# Reading a minibinder interface through its mutations

The target is an SRR1-like domain-containing protein from Panagrolaimus, possibly a single domain of it.

Target sequence: MSFLKERTVVQIQMYGLGHICSKTIYGPIQLAVALKLAEKFKRHYPELSMFSQEPFMLPAEIDYLKSLNVTVFDGEKFCPSRILNPKNVSNPVIIVYCIHFPPEAFEGFLEAHWNAKLLSQIIFVSNQWPNFPWGEKSFRYSKWCKSLPIVENHPAYCVTYEERRNWSAFCGTNVHTISYENAKHMIN

Starting binder: MLSKLVKEILRFLLRKAKKRAKNNKNKDEYKELAKFFEKWLKMYDDDDGDDYDDEFEDFVDKIFEILI

Folding the sequences together gives this model.
Amino acid sequence: MSFLKERTVVQIQMYGLGHICSKTIYGPIQLAVALKLAEKFKRHYPELSMFSQEPFMLPAEIDYLKSLNVTVFDGEKFCPSRILNPKNVSNPVIIVYCIHFPPEAFEGFLEAHWNAKLLSQIIFVSNQWPNFPWGEKSFRYSKWCKSLPIVENHPAYCVTYEERRNWSAFCGTNVHTISYENAKHMIN
Amino acid sequence: MLSKLVKEILRFLLRKAKKRAKNNKNKDEYKELAKFFEKWLKMYDDDDGDDYDDEFEDFVDKIFEILI
């Protein structure tokens, strides 16, 4: 059964895109992939809204995202009130794009959204869980979620290109979801 | 190699950094950013970047297919 059957993607939230002036090209690559993700989902859900938060974002990056009608927040807090459903669809879903979330940020996000219905409406596109020290909520989520790996064996994604660092930005990328029933068990 | 979209992002950022370098209290910082973005664009001035746009589409299509 598909996760999106009879559901509506109402928002994409982008976290941790970083700044482009680092010594790696990860920021521009991650931003480009996030924009292509948004373009793909907008073809199917043309009224979805776009949100971005990154404390180290450069002013020029903010200018770029605003030119694309992306809502940009500075700061470090996570707030469920940022989830927008202005048409009051009955089965809303949001995508949280958080490829390089540190463990503390993921724990904070779960803490702010610690509700079974709400968590069952969130699709995480993120790095893998087992490589980070976890808080209690992150540990519980990892036990009850469904995780599907995205990056395997594709030449552009593979580390076999020794001088190509582009795909270390997506190494271990997974899609995580949790059913409402599993979320209820996780919380209780 | 660098995708066409990544190059467009860098060109936009370079244009904005140059504009801020003229009229901002942090103009020296924006001059350094502009030099940095120019260096990246020159480093990736190779025309082999088309393959990465297709690979980004494949990545996104995998996410979409998993969810529908």

All structures and outcomes described here were computed rather than measured.

## Step 1: L2Q + I9M + L13E + F36W

Predicted affinity after L2Q + I9M + L13E + F36W fell sharply, so the starting design remained the reference, the best design so far. In that design, binder I9 lay against target L31, A32 and Y64, and binder L13 against target I20, A60 and E61. Binder L2 and F36 had no consistent partners.

The mutant could not be placed reliably on the target, leaving no new contacts to read. Putting glutamate beside target I20 and the acidic E61 may have been costly, but no mutation was tested alone.

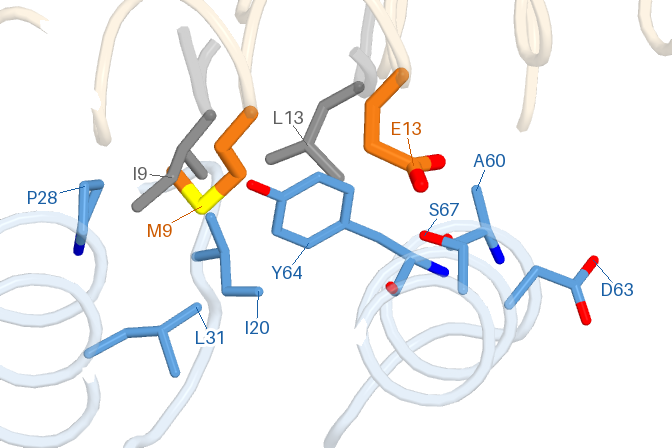
Binder I9M and L13E near target I20, L31, A60 and Y64, with old side chains gray, new ones orange and target residues blue. In every panel, a dashed line is a polar contact in that particular model; some don't hold up in repeat predictions, and the text doesn't count them.

## Step 2: I66V

Carrying I66V, the binder was predicted to bind like the reference, and the mutation was not kept. Valine, a carbon shorter than isoleucine, still touched target L148 and I150 and also met target V175, as did binder L67. This greasy patch apparently accepted either branched side chain.

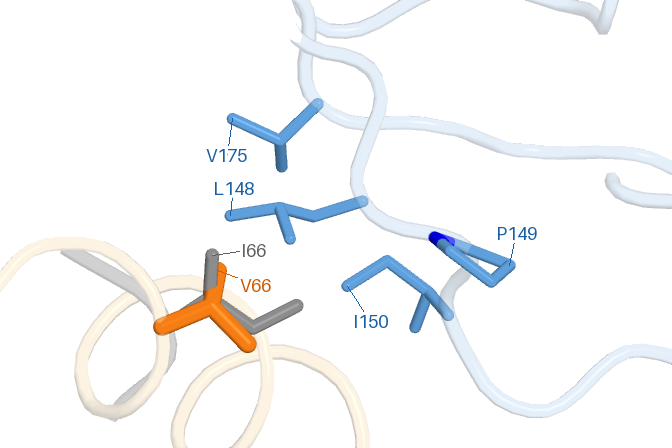
Binder I66V with target L148, P149, I150 and V175.

## Step 3: W40Q + F59I

W40Q + F59I left predicted binding flat, and the reference stood. Binder W40 had covered target I20, C21, T24 and I25, whereas glutamine only grazed target Y161. Binder F59 had reached target V33, I150, V151, Y157, F170 and T173, of which isoleucine retained V151 and F170.

Meanwhile, binder L2 gained target K36 and binder I9 gained target P28. Either those gains compensated, or the large rings contributed less than their reach suggested.

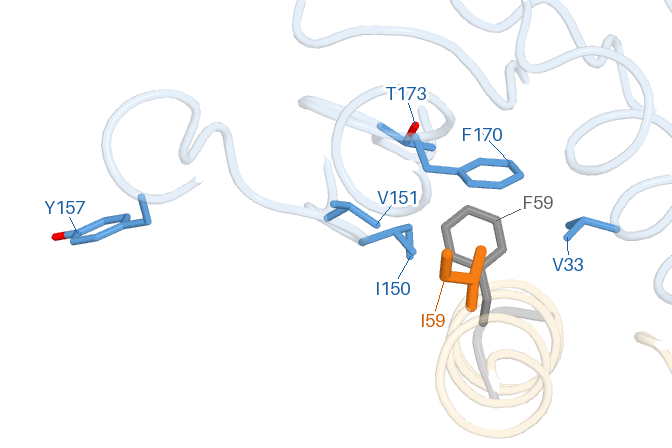
Binder F59I among target V33, I150, V151, Y157, F170 and T173.

## Step 4: R20Y

Introducing R20Y gave tighter predicted binding, and this design became the reference. Binder R20 had rested on target P59 and formed a salt bridge with target D63. Tyrosine kept P59, added A60 and hydrogen-bonded to D63.

Binder K16 now supplied a salt bridge to D63, while binder L13 traded target E61 for C21. The gain plausibly came from laying a ring on a small nonpolar surface while the nearby acid still had polar partners.

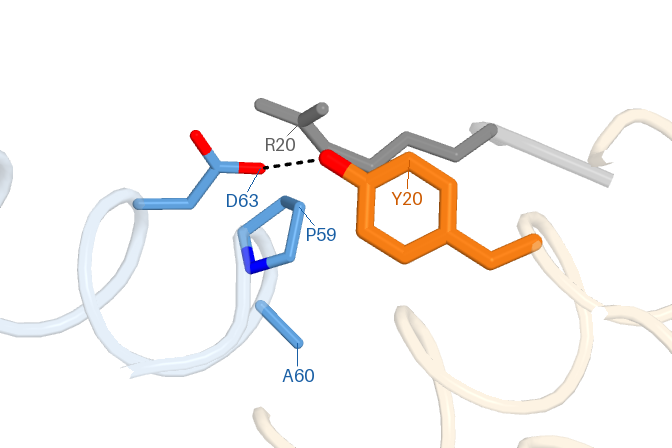
Binder R20Y beside target P59, A60 and D63.

## Step 5: S3L

With S3L, modelled binding was compromised, and the mutation was dropped. Neither serine nor leucine at this position in the binder's first helix touched the target consistently. Farther away, binder E55 gained packing and a hydrogen bond with target W167. The contacts did not explain the loss, although an exposed leucine would offer little in return for its added hydrophobic surface.

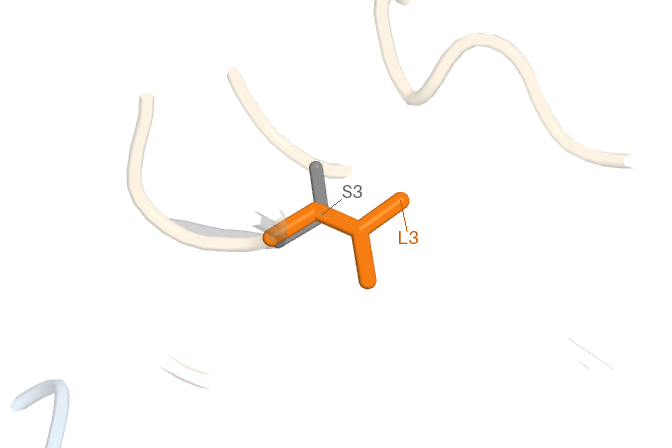
Binder S3L, with no target residue close enough to be drawn.

## Step 6: K16L

K16L left an equally good binder in the prediction and was not adopted at this step. Binder K16 had touched target A60 and paired with target D63. Leucine gave up the salt bridge, kept A60 and reached target C21.

Binder L33 also gained target S22 and K23, while binder L5, F12 and Y20 lost target K36, D63 and P59, respectively. The new packing seems to have roughly balanced these losses.

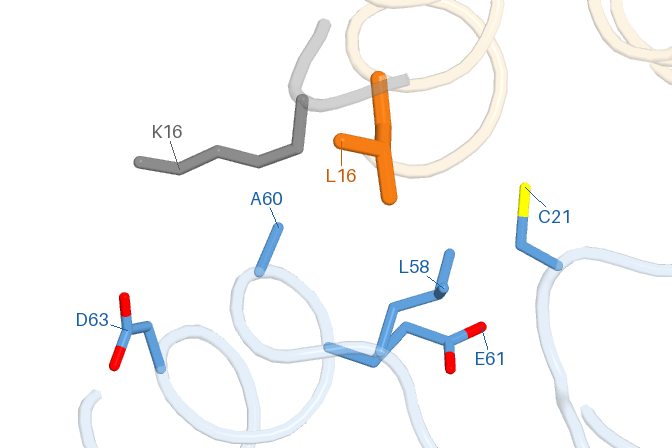
Binder K16L near target C21, L58, A60, E61 and D63.

## Step 7: L2M + I9F + D61N + L67I

Computed affinity after L2M + I9F + D61N + L67I was greatly reduced, and none was kept. Methionine lost the hold that binder L2 had on target A32 and V33, and binder F9 no longer touched A32. Binder N61 replaced a salt bridge to target K40 with a hydrogen bond.

Binder I67 added packing on target I95 and V175 but lost the backbone hydrogen bond to target L4. With both ends of the binder disturbed, the loss could not be assigned to one mutation.

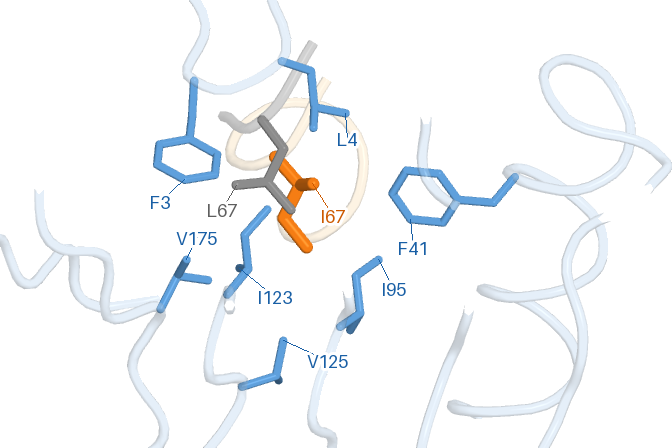
Binder L67I among target F3, L4, F41, I95, I123, V125 and V175.

## Step 8: Y52D + F56V + I63Y + L67M

Carrying Y52D + F56V + I63Y + L67M, the binder was expected to bind worse than the reference, which stayed in place. All these mutations lay in the third helix. Binder D52 lost the tyrosine's contact with target P155 and only brushed R164 and R165. Binder V56 touched target Y157 instead of I29 and F170.

Binder I63 had nestled against target L37, V125 and I150, but tyrosine merely skimmed L37 and T173, perhaps being too bulky. Binder M67 spread across more hydrophobic residues yet, like isoleucine, lacked the backbone bond to target L4. Any of these changes could have contributed.

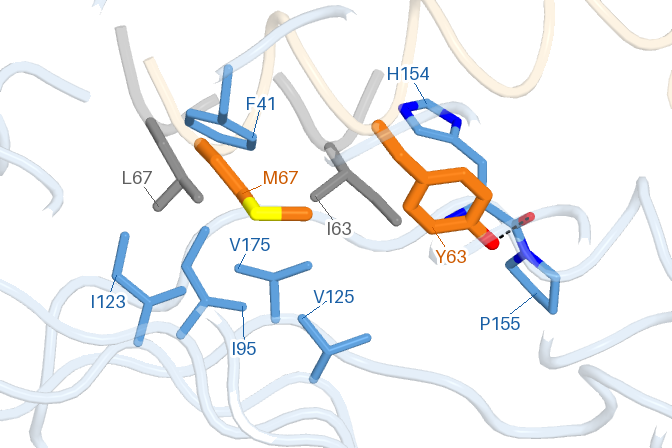
Binder L67M and I63Y with target F41, I95, I123, V125, H154, P155 and V175.

## Step 9: E57Q

E57Q held predicted binding level and was not carried forward. Binder E57 had paired with target K36 in the starting design, but in the current reference it had no lasting partner, and neither did glutamine. Removing the charge therefore probably cost little. Elsewhere, binder I63 gained target V175 and binder L67 lost target F41.

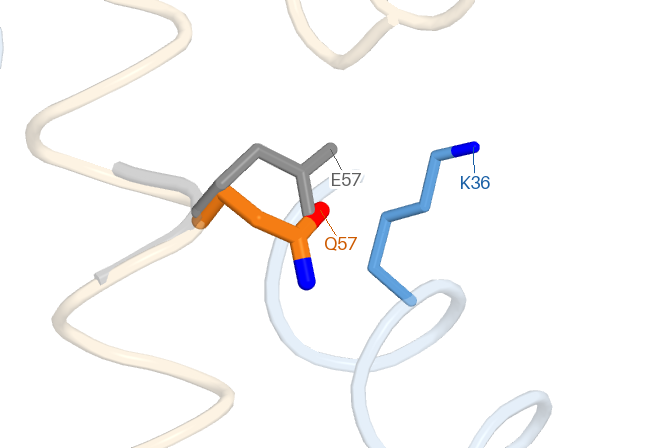
Binder E57Q near target K36.

## Step 10: F36K

Introducing F36K gave steady modelled binding, so the reference was unchanged. Binder F36 had leaned on target K23, whereas lysine hydrogen-bonded to the backbone of target S22. A long polar side chain could apparently stand in for the ring beside this loop, even though binder L10 lost target I25 and binder L33 lost target C21.

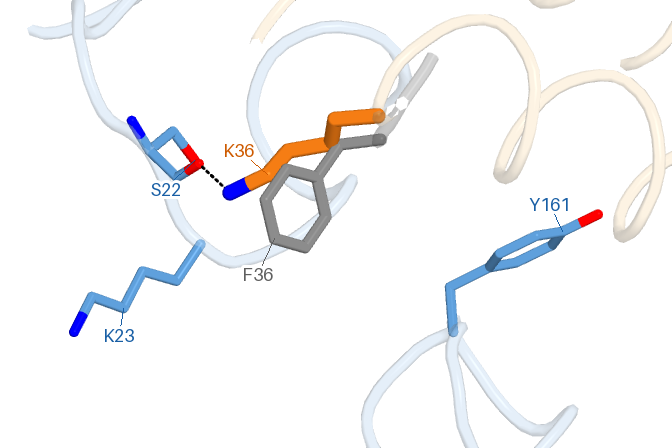
Binder F36K with target S22, K23 and Y161.

## Step 11: L10M + L33T + F59M + F64W

With L10M + L33T + F59M + F64W, predicted binding was essentially untouched, and the set was left behind. Binder M10 kept target P28 but lost I25, and binder T33 still met target C21. Binder M59 retained only target F170 from the phenylalanine's broad patch.

Binder W64 preserved packing on target K40, F41 and H44 and extended to Y45, suggesting room for a larger ring. Gains and losses may have cancelled.

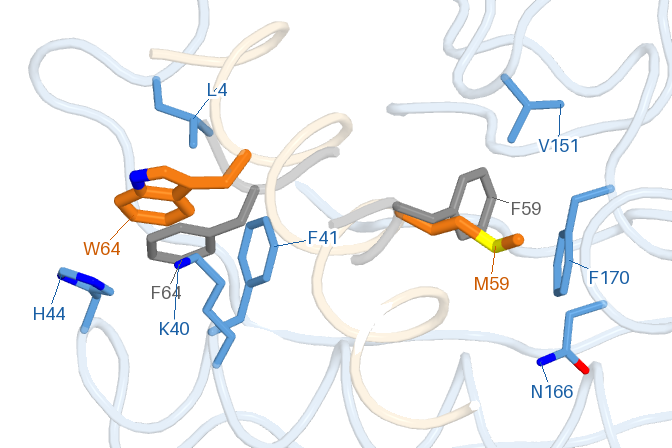
Binder F59M and F64W with target L4, K40, F41, H44, V151, N166 and F170.

## Step 12: V6I + W40Q + D58N + F59V

V6I + W40Q + D58N + F59V yielded a stronger binder in the prediction, and all were carried into the new reference. Binder I6 touched target I29, as valine had. Binder Q40 kept target I25 but released T24, which binder F36 picked up. Binder position 58 had no regular partner before or after.

Binder V59 made a smaller footprint, on target Y157 and F170, while binder E55 gained target R164 and binder K62 gained target A156. A smaller residue may have let the third helix settle differently. However, W40Q with F59I had been neutral, and no single mutation here could claim the gain.

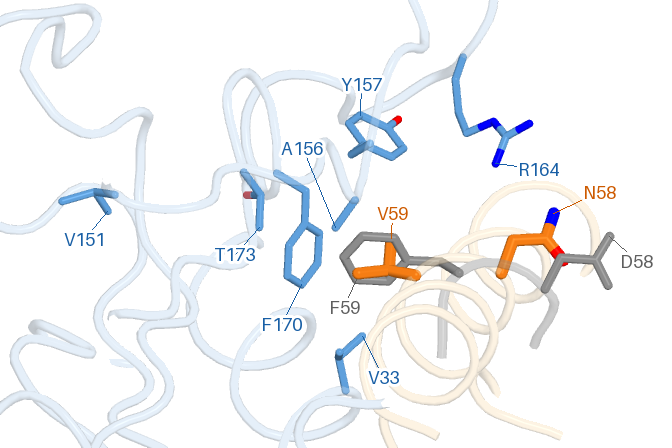
Binder F59V and D58N with target V33, V151, A156, Y157, R164, F170 and T173.

## Step 13: K16L + I68N

Predicted affinity after K16L + I68N improved, and both entered the reference. Binder L16 again exchanged the salt bridge to target D63 for packing on C21, while keeping A60. Binder F12 shifted from target D63 to E61, and binder Y20 lost target P59 and its hydrogen bond to D63.

At the binder's C-terminus, I68 had touched target L4 and hydrogen-bonded through its backbone to target S2, whereas asparagine barely met either. Binder M43 gained target R165, and binder V60 regained target K40. Since K16L alone had been neutral in step 6, the benefit might reflect I68N, the pairing or the altered background.

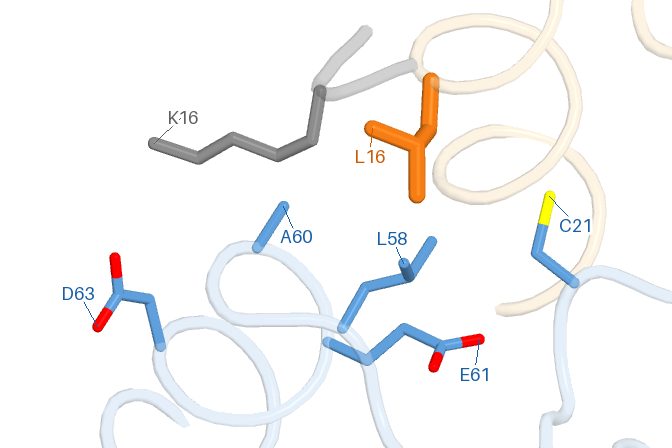
Binder K16L alongside target C21, L58, A60, E61 and D63.

## Step 14: F37Y

Carrying F37Y, the binder was computed to bind about as well as the reference, and phenylalanine was retained. Tyrosine preserved packing on target C21 and added hydrogen bonds to the backbone of target I20 and S22. Such bonds replace ones made with water, which may explain why they brought no clear benefit.

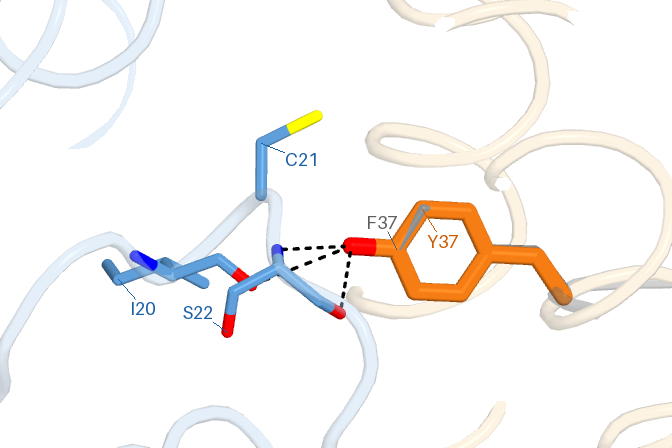
Binder F37Y against target I20, C21 and S22.

## Step 15: E8M + D61Y

E8M + D61Y sent predicted binding down, and both were discarded. Binder E8 had only grazed target Y64, and methionine did little more, brushing Y64 and L68. Binder Y61 lost the aspartate's salt bridge to target K40 and found no replacement. Binder E55 also lost its salt bridge to target R164. The lost charge pairs offered a plausible explanation, though neither mutation was isolated.

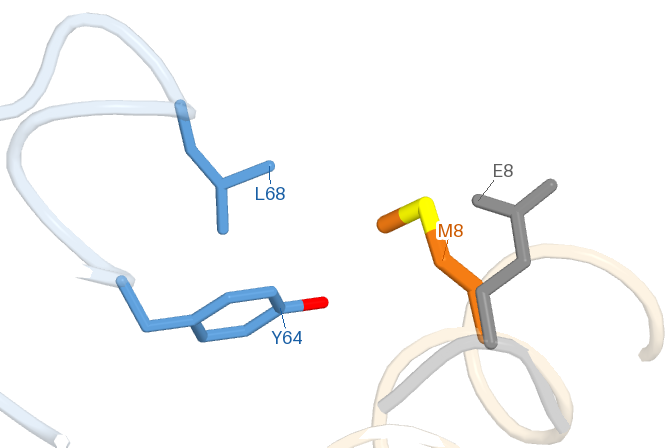
Binder E8M near target Y64 and L68.

## Step 16: F36T

Introducing F36T gave much looser predicted binding, and the reference was kept. Binder F36 had spanned target K23 and T24, but threonine reached only K23. The first helix also changed partners: binder L13 and L16 lost target C21, and binder F12 lost target E61, despite new contacts from binder L13 and Y20.

Lysine had been tolerated here on an earlier background, so aromaticity alone was an unlikely explanation. Threonine may have been too short, or its branching may have unsettled the second helix.

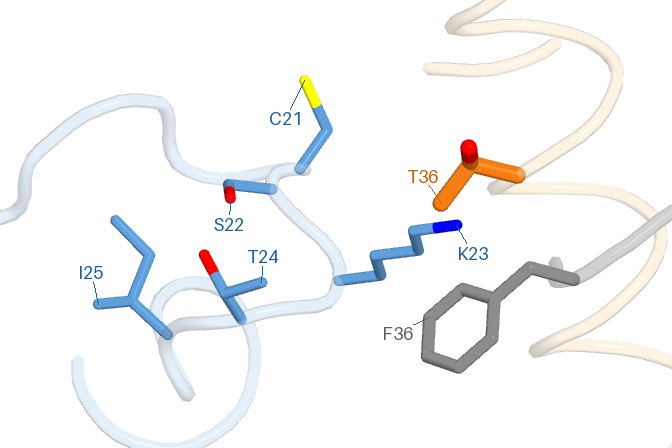
Binder F36T beside target C21, S22, K23, T24 and I25.

## The resulting design

The best design was the reference set in step 13, carrying V6I + K16L + R20Y + W40Q + D58N + F59V + I68N. It was predicted to bind far better than the start, with a confidently modelled interface.

Final binder: MLSKLIKEILRFLLRLAKKYAKNNKNKDEYKELAKFFEKQLKMYDDDDGDDYDDEFENVVDKIFEILN

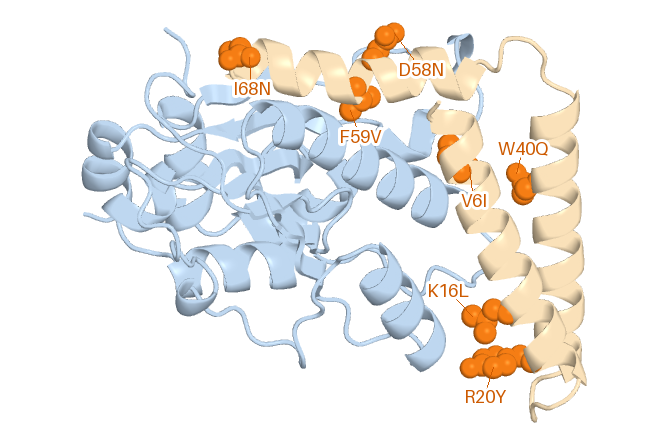
The whole final complex, with the target pale blue, the binder pale orange and side chains that differ from the start as orange spheres.

## What this target wants from a binder

The predictions favored a largely hydrophobic first helix. Binder L2, L5, I6, I9 and L10 covered the target surface from I25 to K36, while binder F12, L13 and L16 lay around target I20, C21, A60, E61 and Y64. Tyrosine was preferred to arginine at binder position 20, where it finally rested on target L58.

In the second helix, binder L33, F36 and F37 met the target's C21 to T24 loop. Position 36 appeared to need a long side chain, with phenylalanine or lysine acceptable, while position 40 did not require tryptophan.

In the third helix, the favored design placed aliphatic binder V60, I63, I66 and L67 on the patch around target L37, I123, V125 and V175, with L67 also making backbone bonds to target F3 and L4. Aromatic binder F56 met target I29, Y157 and F170, and binder F64 met target K40, F41 and H44. Valine sufficed at position 59. Binder Y52 hydrogen-bonded to target R165 and N166, and acidic binder E55 and D61 paired with target R164 and K40.

The predictions argued most directly against binder T36 and L3. With less certainty, because these came in groups, they also disfavored charge at binder position 13, a bulky ring at 63, and replacing D61 or L67.